# A nanobody against a Streptomyces SH3 domain-containing protein

The starting design is a nanobody that lays its CDR3 loop along a strand of the target, an SH3 domain-containing protein from Streptomyces, while CDR2 sits near the target's C-terminus.

Target sequence: MAKRIVQALLVSASAVEALIITPAQSNAAAAACPTPPTVDGFYGYQGTVKSSTPLRTGPASTCSGRYISGAVAVSCWYANSAGNIWYATMHYGTLQDGWVYGGNFTELNMTLNDENYCDGW

Starting nanobody: EVQLVESGGGLVQPGGSLRLSCTASGMLYSIINMGWYRQAPGNQRELAATINSSGRTKYADSVKGRFTISRDKNTVYLQMNSLKPEDTAVYYCHLWEILDISRVGAYWGQGTQVTVSS

Numbering runs sequentially along each chain, without an antibody scheme. All structures and outcomes here are computed by a structural model and remain unverified by experiment.

In CDR3, Ser102 and Val104 pair their backbones with target Ile85 and Gly83, while Trp96 and Ile98 rest on target Trp77. In CDR2, Thr50 and Lys58 lean on target Trp121, and Arg56 forms a salt bridge with target Glu115. Each mutant is made from, and compared with, the best design so far, called the parent sequence.

## The CDR3 loop

What does S102P do? The mutant is far less likely to bind, by the model, which cannot place it reliably. Ser102 hydrogen-bonds through its backbone to target Ile85 and touches target Tyr101 and Gly102. Proline lacks an amide hydrogen and restricts the backbone, so it probably disrupts that pairing.

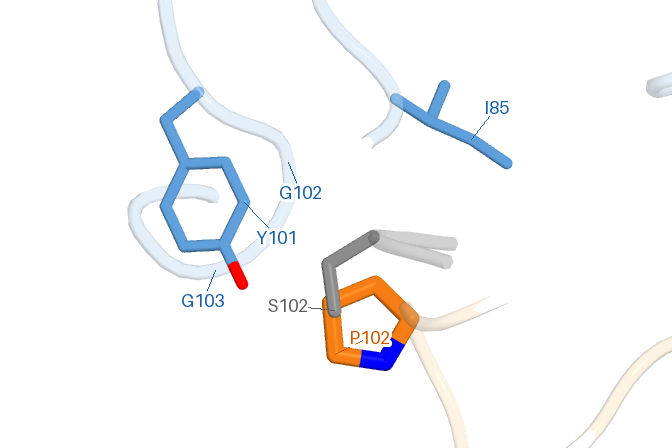
S102P near target Ile85, Tyr101 and Gly102, with the old side chain gray, the new one orange and target residues blue. Dashes in these pictures mark polar contacts in a single prediction; only those that persist from model to model count as bonds in the text.

How does I98G fare? Predicted affinity decreases sharply, and no dependable pose emerges. Ile98 lies against target Trp77 and Leu112. Glycine has no side chain to cover these hydrophobic residues and may also loosen the loop.

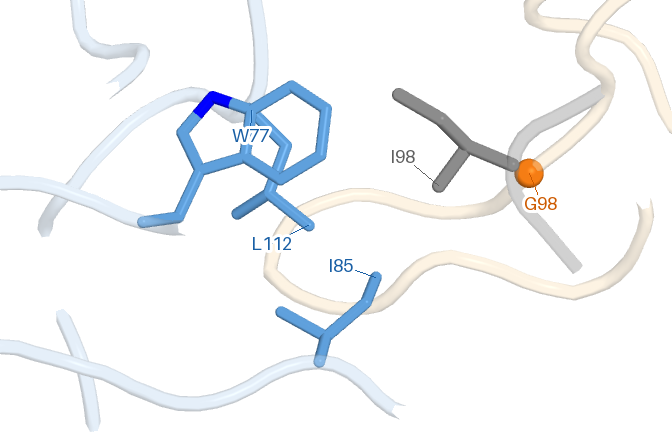
I98G beside target Trp77, Ile85 and Leu112.

What follows from I101L+R103S? The pair is predicted to be deleterious, and the pose becomes uncertain. In the parent sequence, the backbone of Ile101 bonds to target Tyr87, while Arg103 only grazes target Gly83, Asn84 and Ile85. Either substitution, or both, could be responsible.

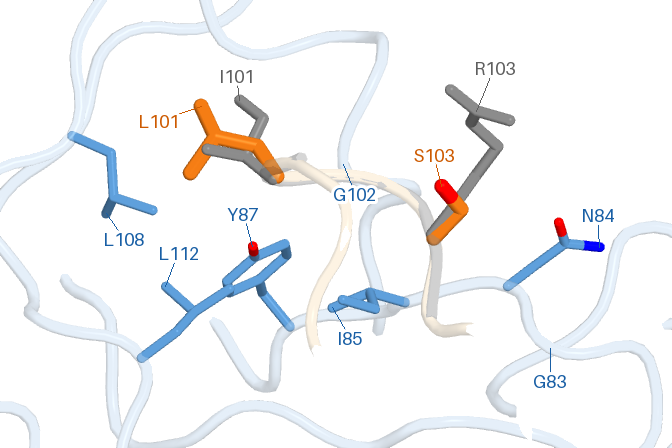
I101L+R103S near target Gly83, Asn84, Ile85 and Tyr87.

And I101K on its own? It is predicted to be neutral, so the parent sequence stays. Lysine keeps the backbone bond to target Tyr87 and adds contact with target Gly102 and Phe105. A bond made by the main chain plausibly leaves some freedom in the side chain.

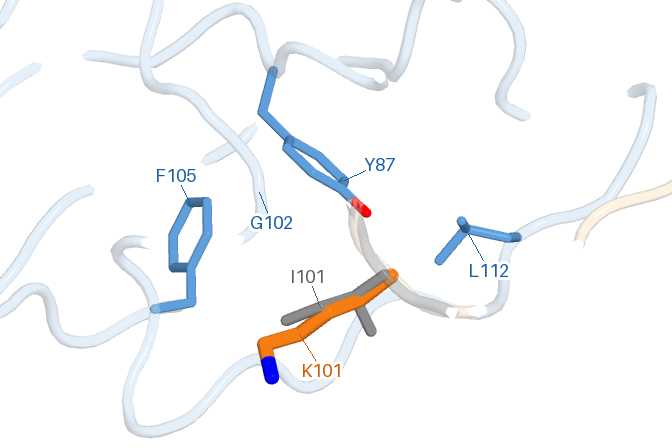
I101K beside target Tyr87, Gly102 and Phe105.

## Around the target's tryptophans

What happens with N52S in CDR2? This mutant is predicted to bind much more tightly and becomes the parent sequence. Asn52 merely rests against target Asp114, whereas serine hydrogen-bonds to it and also touches target Trp121. The binder's Ile32 gains contact with target Trp77, Asn113 and Asp114, suggesting that the shorter side chain lets the surfaces settle closer.

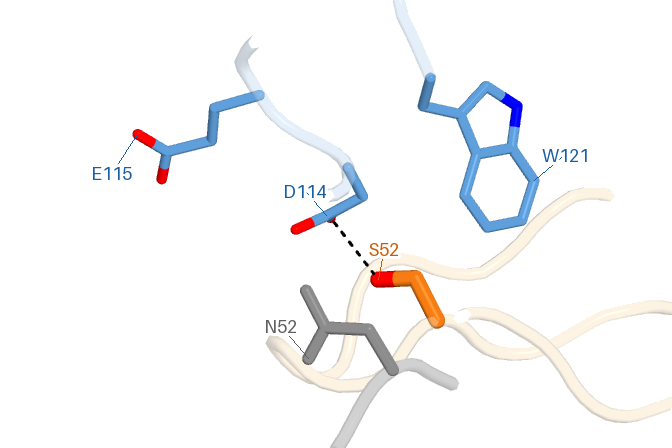
N52S beside target Asp114, Glu115 and Trp121.

What is the effect of I98V? Predicted affinity increases, and the substitution is carried forward. Valine keeps target Trp77 and Leu112 and adds target Ile85. The binder's Ser53 gains a hydrogen bond to target Asp114, although some contact with target Trp121 and Ala79 is lost. Taken with the glycine result, this suggests that the site suits a compact hydrophobic side chain.

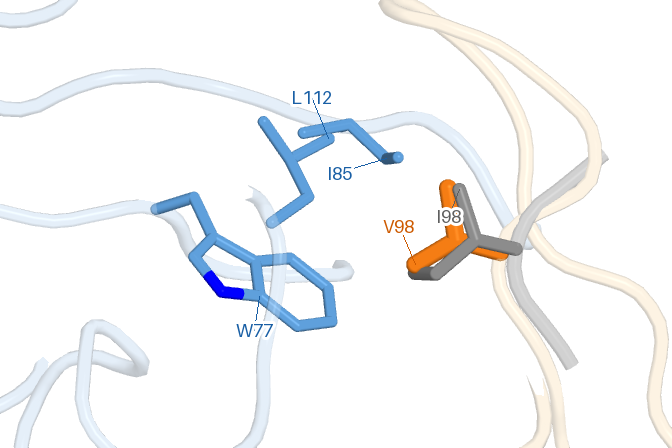
I98V among target Trp77, Ile85 and Leu112.

How does K58Q compare? It is expected to be a weaker binder. Lys58 lies against target Trp121, while glutamine finds no lasting partner. Other binder residues pick up contact with that tryptophan, but Ser53 loses its bond to target Asp114, which may contribute to the decline.

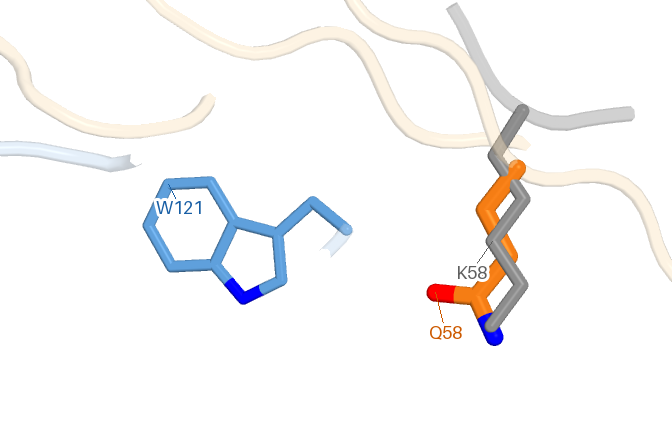
K58Q beside target Trp121.

What about N33V in CDR1? The mutant is predicted to bind more weakly. Asn33 has no persistent contact in this parent sequence, whereas valine reaches target Trp121, and the binder's Trp96 regains target Ala79. These added contacts do not explain the result.

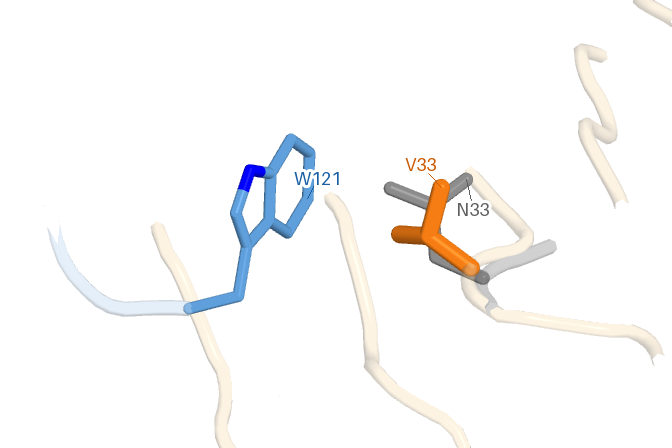
N33V beside target Trp121.

What does K58L change? Predicted affinity stays about level, and Lys58 is retained. Leucine also gives up target Trp121, but the pose shifts and the binder's Ser54 meets target Glu115. Losing the lysine's contact therefore seems insufficient, alone, to explain the glutamine result.

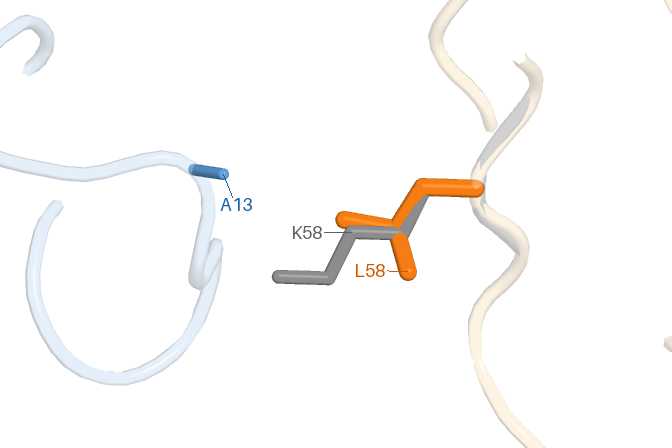
K58L with target Ala13, the old binder laid onto the new pose.

## Along the target strand

What comes of R103P? The model makes binding far less likely and offers no reliable pose. Arg103 only brushes target Gly83 and Ile85, but it sits between the binder residues that pair with them. Proline probably distorts this stretch of backbone.

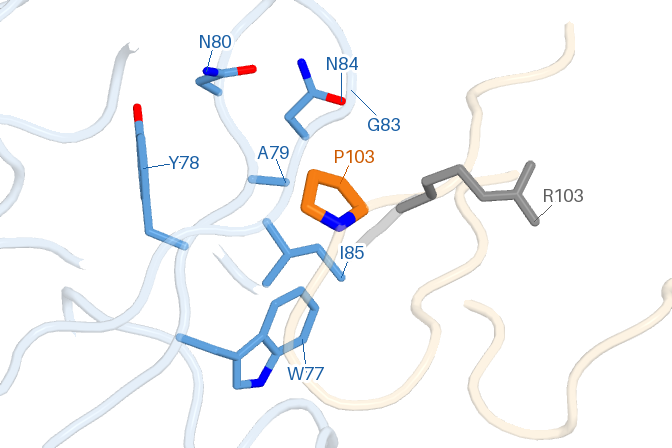
R103P near target Gly83, Asn84 and Ile85.

How do N33L+R56I+S102T act together? Predicted affinity decreases. Leu33 reaches target Trp121, and Thr102 preserves the serine's contacts. Arg56 by now has a salt bridge to target Asp114 and hydrogen bonds to the target backbone there and at Trp121, none of which isoleucine can supply. That loss is a plausible cause, but it is not isolated, and the binder's Trp96 and Ile101 also lose contacts.

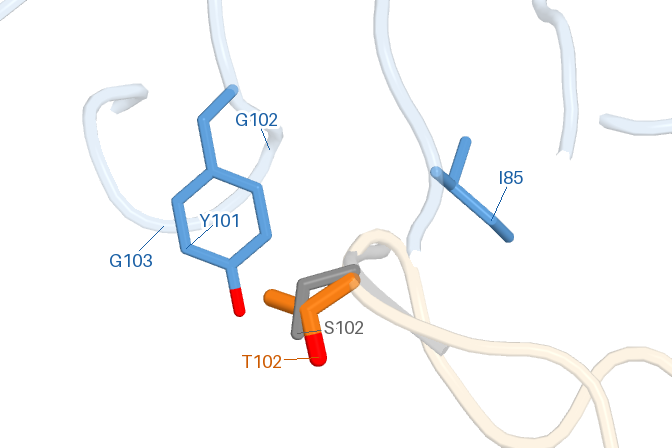
S102T beside target Ile85, Tyr101 and Gly102.

Where does R103D lead? It is predicted to be deleterious. Aspartate replaces the arginine's glancing contacts with a hydrogen bond to target Asn84, and the binder's Asn33 gains target Trp121. Neither gain accounts for the outcome.

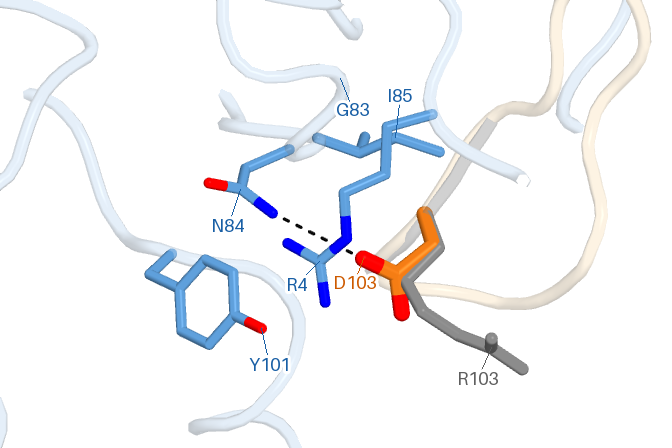
R103D near target Arg4, Gly83, Asn84 and Ile85, the old binder laid onto the new pose.

And R103L? This mutant is expected to be a weaker binder too. Leucine only skims the target strand, while the binder's Ile32 loses target Asp114 and Trp96 trades target Trp77 for Ala79. Arginine's length or charge may matter more than its light contacts suggest.

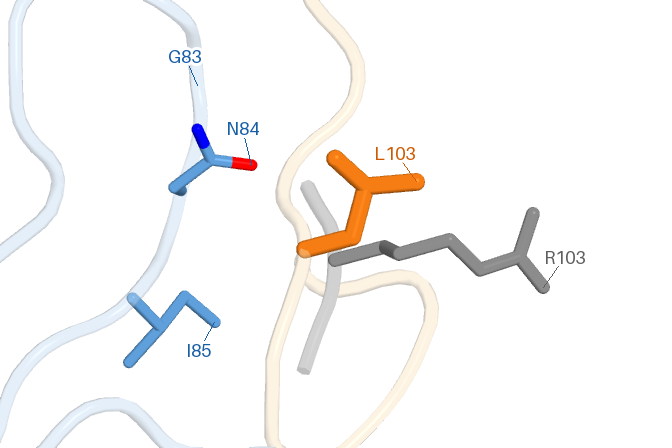
R103L near target Gly83, Asn84 and Ile85, the old binder laid onto the new pose.

What results from D100N+A106H? The mutant is predicted to bind more tightly, and both substitutions enter the parent sequence. Binder position 100 still just grazes target Ile85 and Leu112, and position 106 still has no stable partner. However, Arg103 now hydrogen-bonds to the backbone of target Ala82 and Gly83. The benefit may be indirect, through loop shape or charge, and cannot be assigned to either substitution.

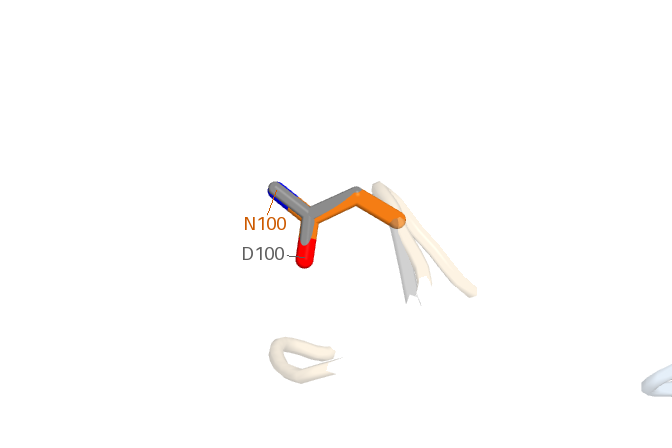
D100N, with no target residue close enough to be drawn.

## The aromatic patch and the strand edge

What does W96L do? Predicted affinity falls steeply. Trp96 spans target Trp77 and Tyr117, whereas leucine makes only a faint contact with target Trp121, and the binder's Val98 loses target Ile85. With these neighbors, the smaller side chain seems to leave the aromatic patch poorly covered.

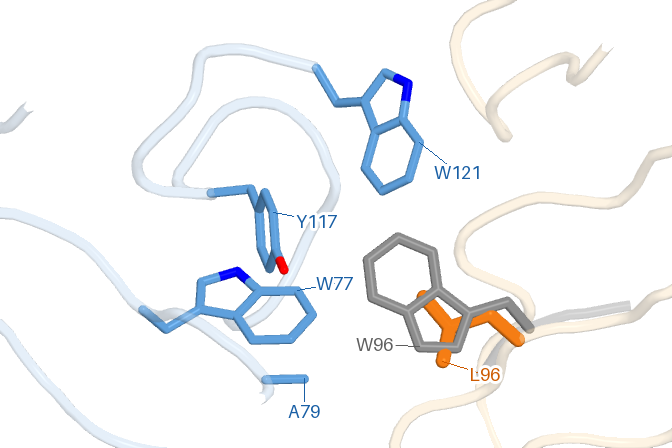
W96L among target Trp77, Ala79, Tyr117 and Trp121.

How does N33L+W96L+S102A fare? It is less likely to bind than the parent sequence, by the model. Leu33 and Ala102 keep their predecessors' contacts, but Leu96 only skims target Trp77, Ala79 and Tyr117. The binder's His106 gains target Asn80 and Ser81, while Ser53 loses target Asp114 and Val98 loses target Ile85. The substitutions' separate shares are unclear.

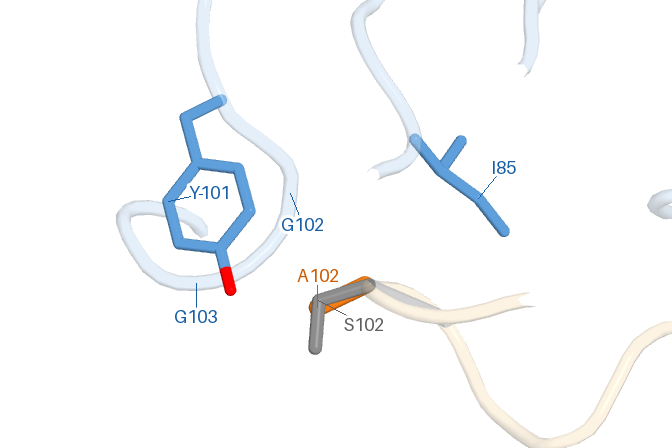
S102A beside target Ile85, Tyr101 and Gly102.

What about N33L+S102A+V104A? The mutant is expected to be a much weaker binder. Leu33 and Ala102 again preserve the old contacts. Ala104 keeps the backbone bond to target Gly83 and still touches target Ile85, but lacks valine's reach to target Trp77 and Ala79. The binder's Ser53 also loses target Asp114. No single substitution can be blamed.

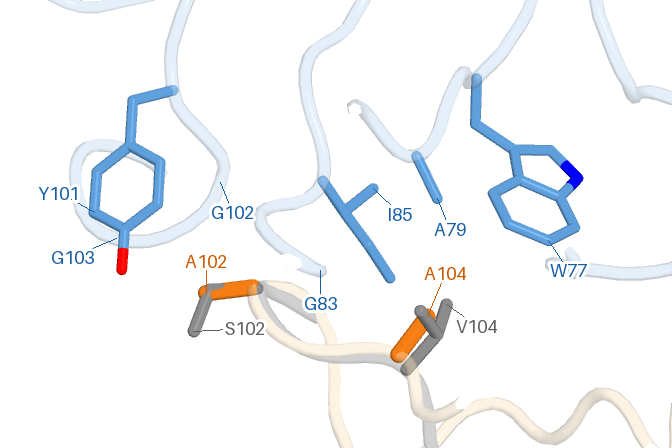
S102A+V104A near target Trp77, Ala79, Gly83, Ile85 and Tyr101.

What is the effect of S102D? It is predicted to bind more weakly. Aspartate keeps the backbone pairing with target Ile85 and adds a hydrogen bond to target Tyr101, while the binder's Val98 loses target Ile85. Partly burying a charge may cost more than the new bond returns.

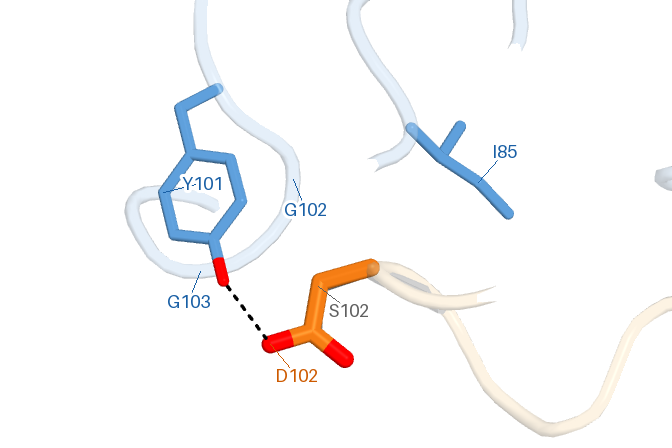
S102D beside target Ile85, Tyr101 and Gly102.

How does N33L+W96L+V104A turn out? The combination is predicted to be beneficial and is carried forward. Leu33 extends from target Trp121 to Tyr117, Leu96 retains target Tyr117, and Ala104 holds target Gly83 and Ile85. The binder's Lys58 gains a salt bridge to target Asp119, and His106 meets target Asn80 and Ser81, although Val98 loses target Ile85 and Ile101 loses target Phe105. Each substitution has appeared in a mutant with lower predicted affinity, so they probably work jointly, perhaps letting the binder reseat.

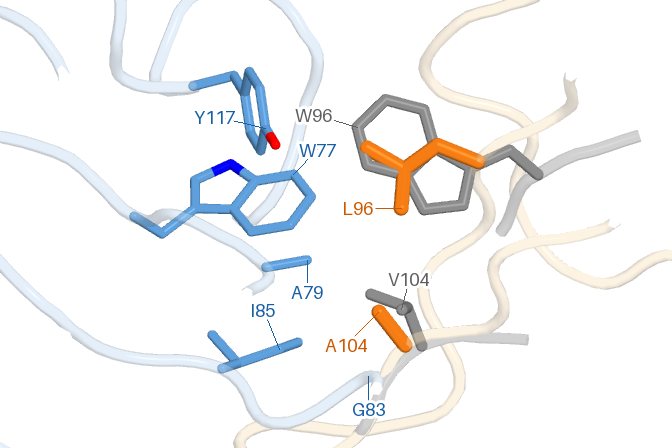
V104A+W96L near target Trp77, Ala79, Gly83, Ile85 and Tyr117.

## What the target wants

The best design overall carries N33L+N52S+W96L+I98V+D100N+V104A+A106H. It has a confidently modelled interface and is predicted to bind much more tightly than the starting nanobody.

Final nanobody: EVQLVESGGGLVQPGGSLRLSCTASGMLYSIILMGWYRQAPGNQRELAATISSSGRTKYADSVKGRFTISRDKNTVYLQMNSLKPEDTAVYYCHLLEVLNISRAGHYWGQGTQVTVSS

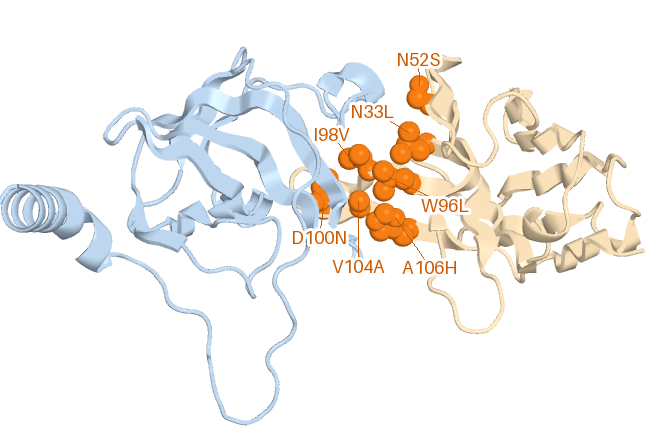
The final complex, with the target pale blue, the binder pale orange and the side chains that differ from the start as orange spheres.

The predictions favor a CDR3 whose backbone at positions 101, 102 and 104 bonds to target Tyr87, Ile85 and Gly83. Serine is preferred at binder position 102 and arginine at 103, with Asn100 and His106 favored as a pair. Around target Asp114, they favor small hydroxyl side chains at binder positions 52 to 54, with Arg56 alongside and Lys58 reaching target Asp119.

The target's Trp77, Leu112, Tyr117 and Trp121 call for hydrophobic cover, supplied by the binder's Ile32, Leu33, Leu96 and Val98. Leucine at 96 is favored only in company with Leu33 and Ala104, and otherwise tryptophan is preferred. The model argues against proline or aspartate at binder positions 102 and 103, glycine at 98, and judging a substitution by its new contacts alone.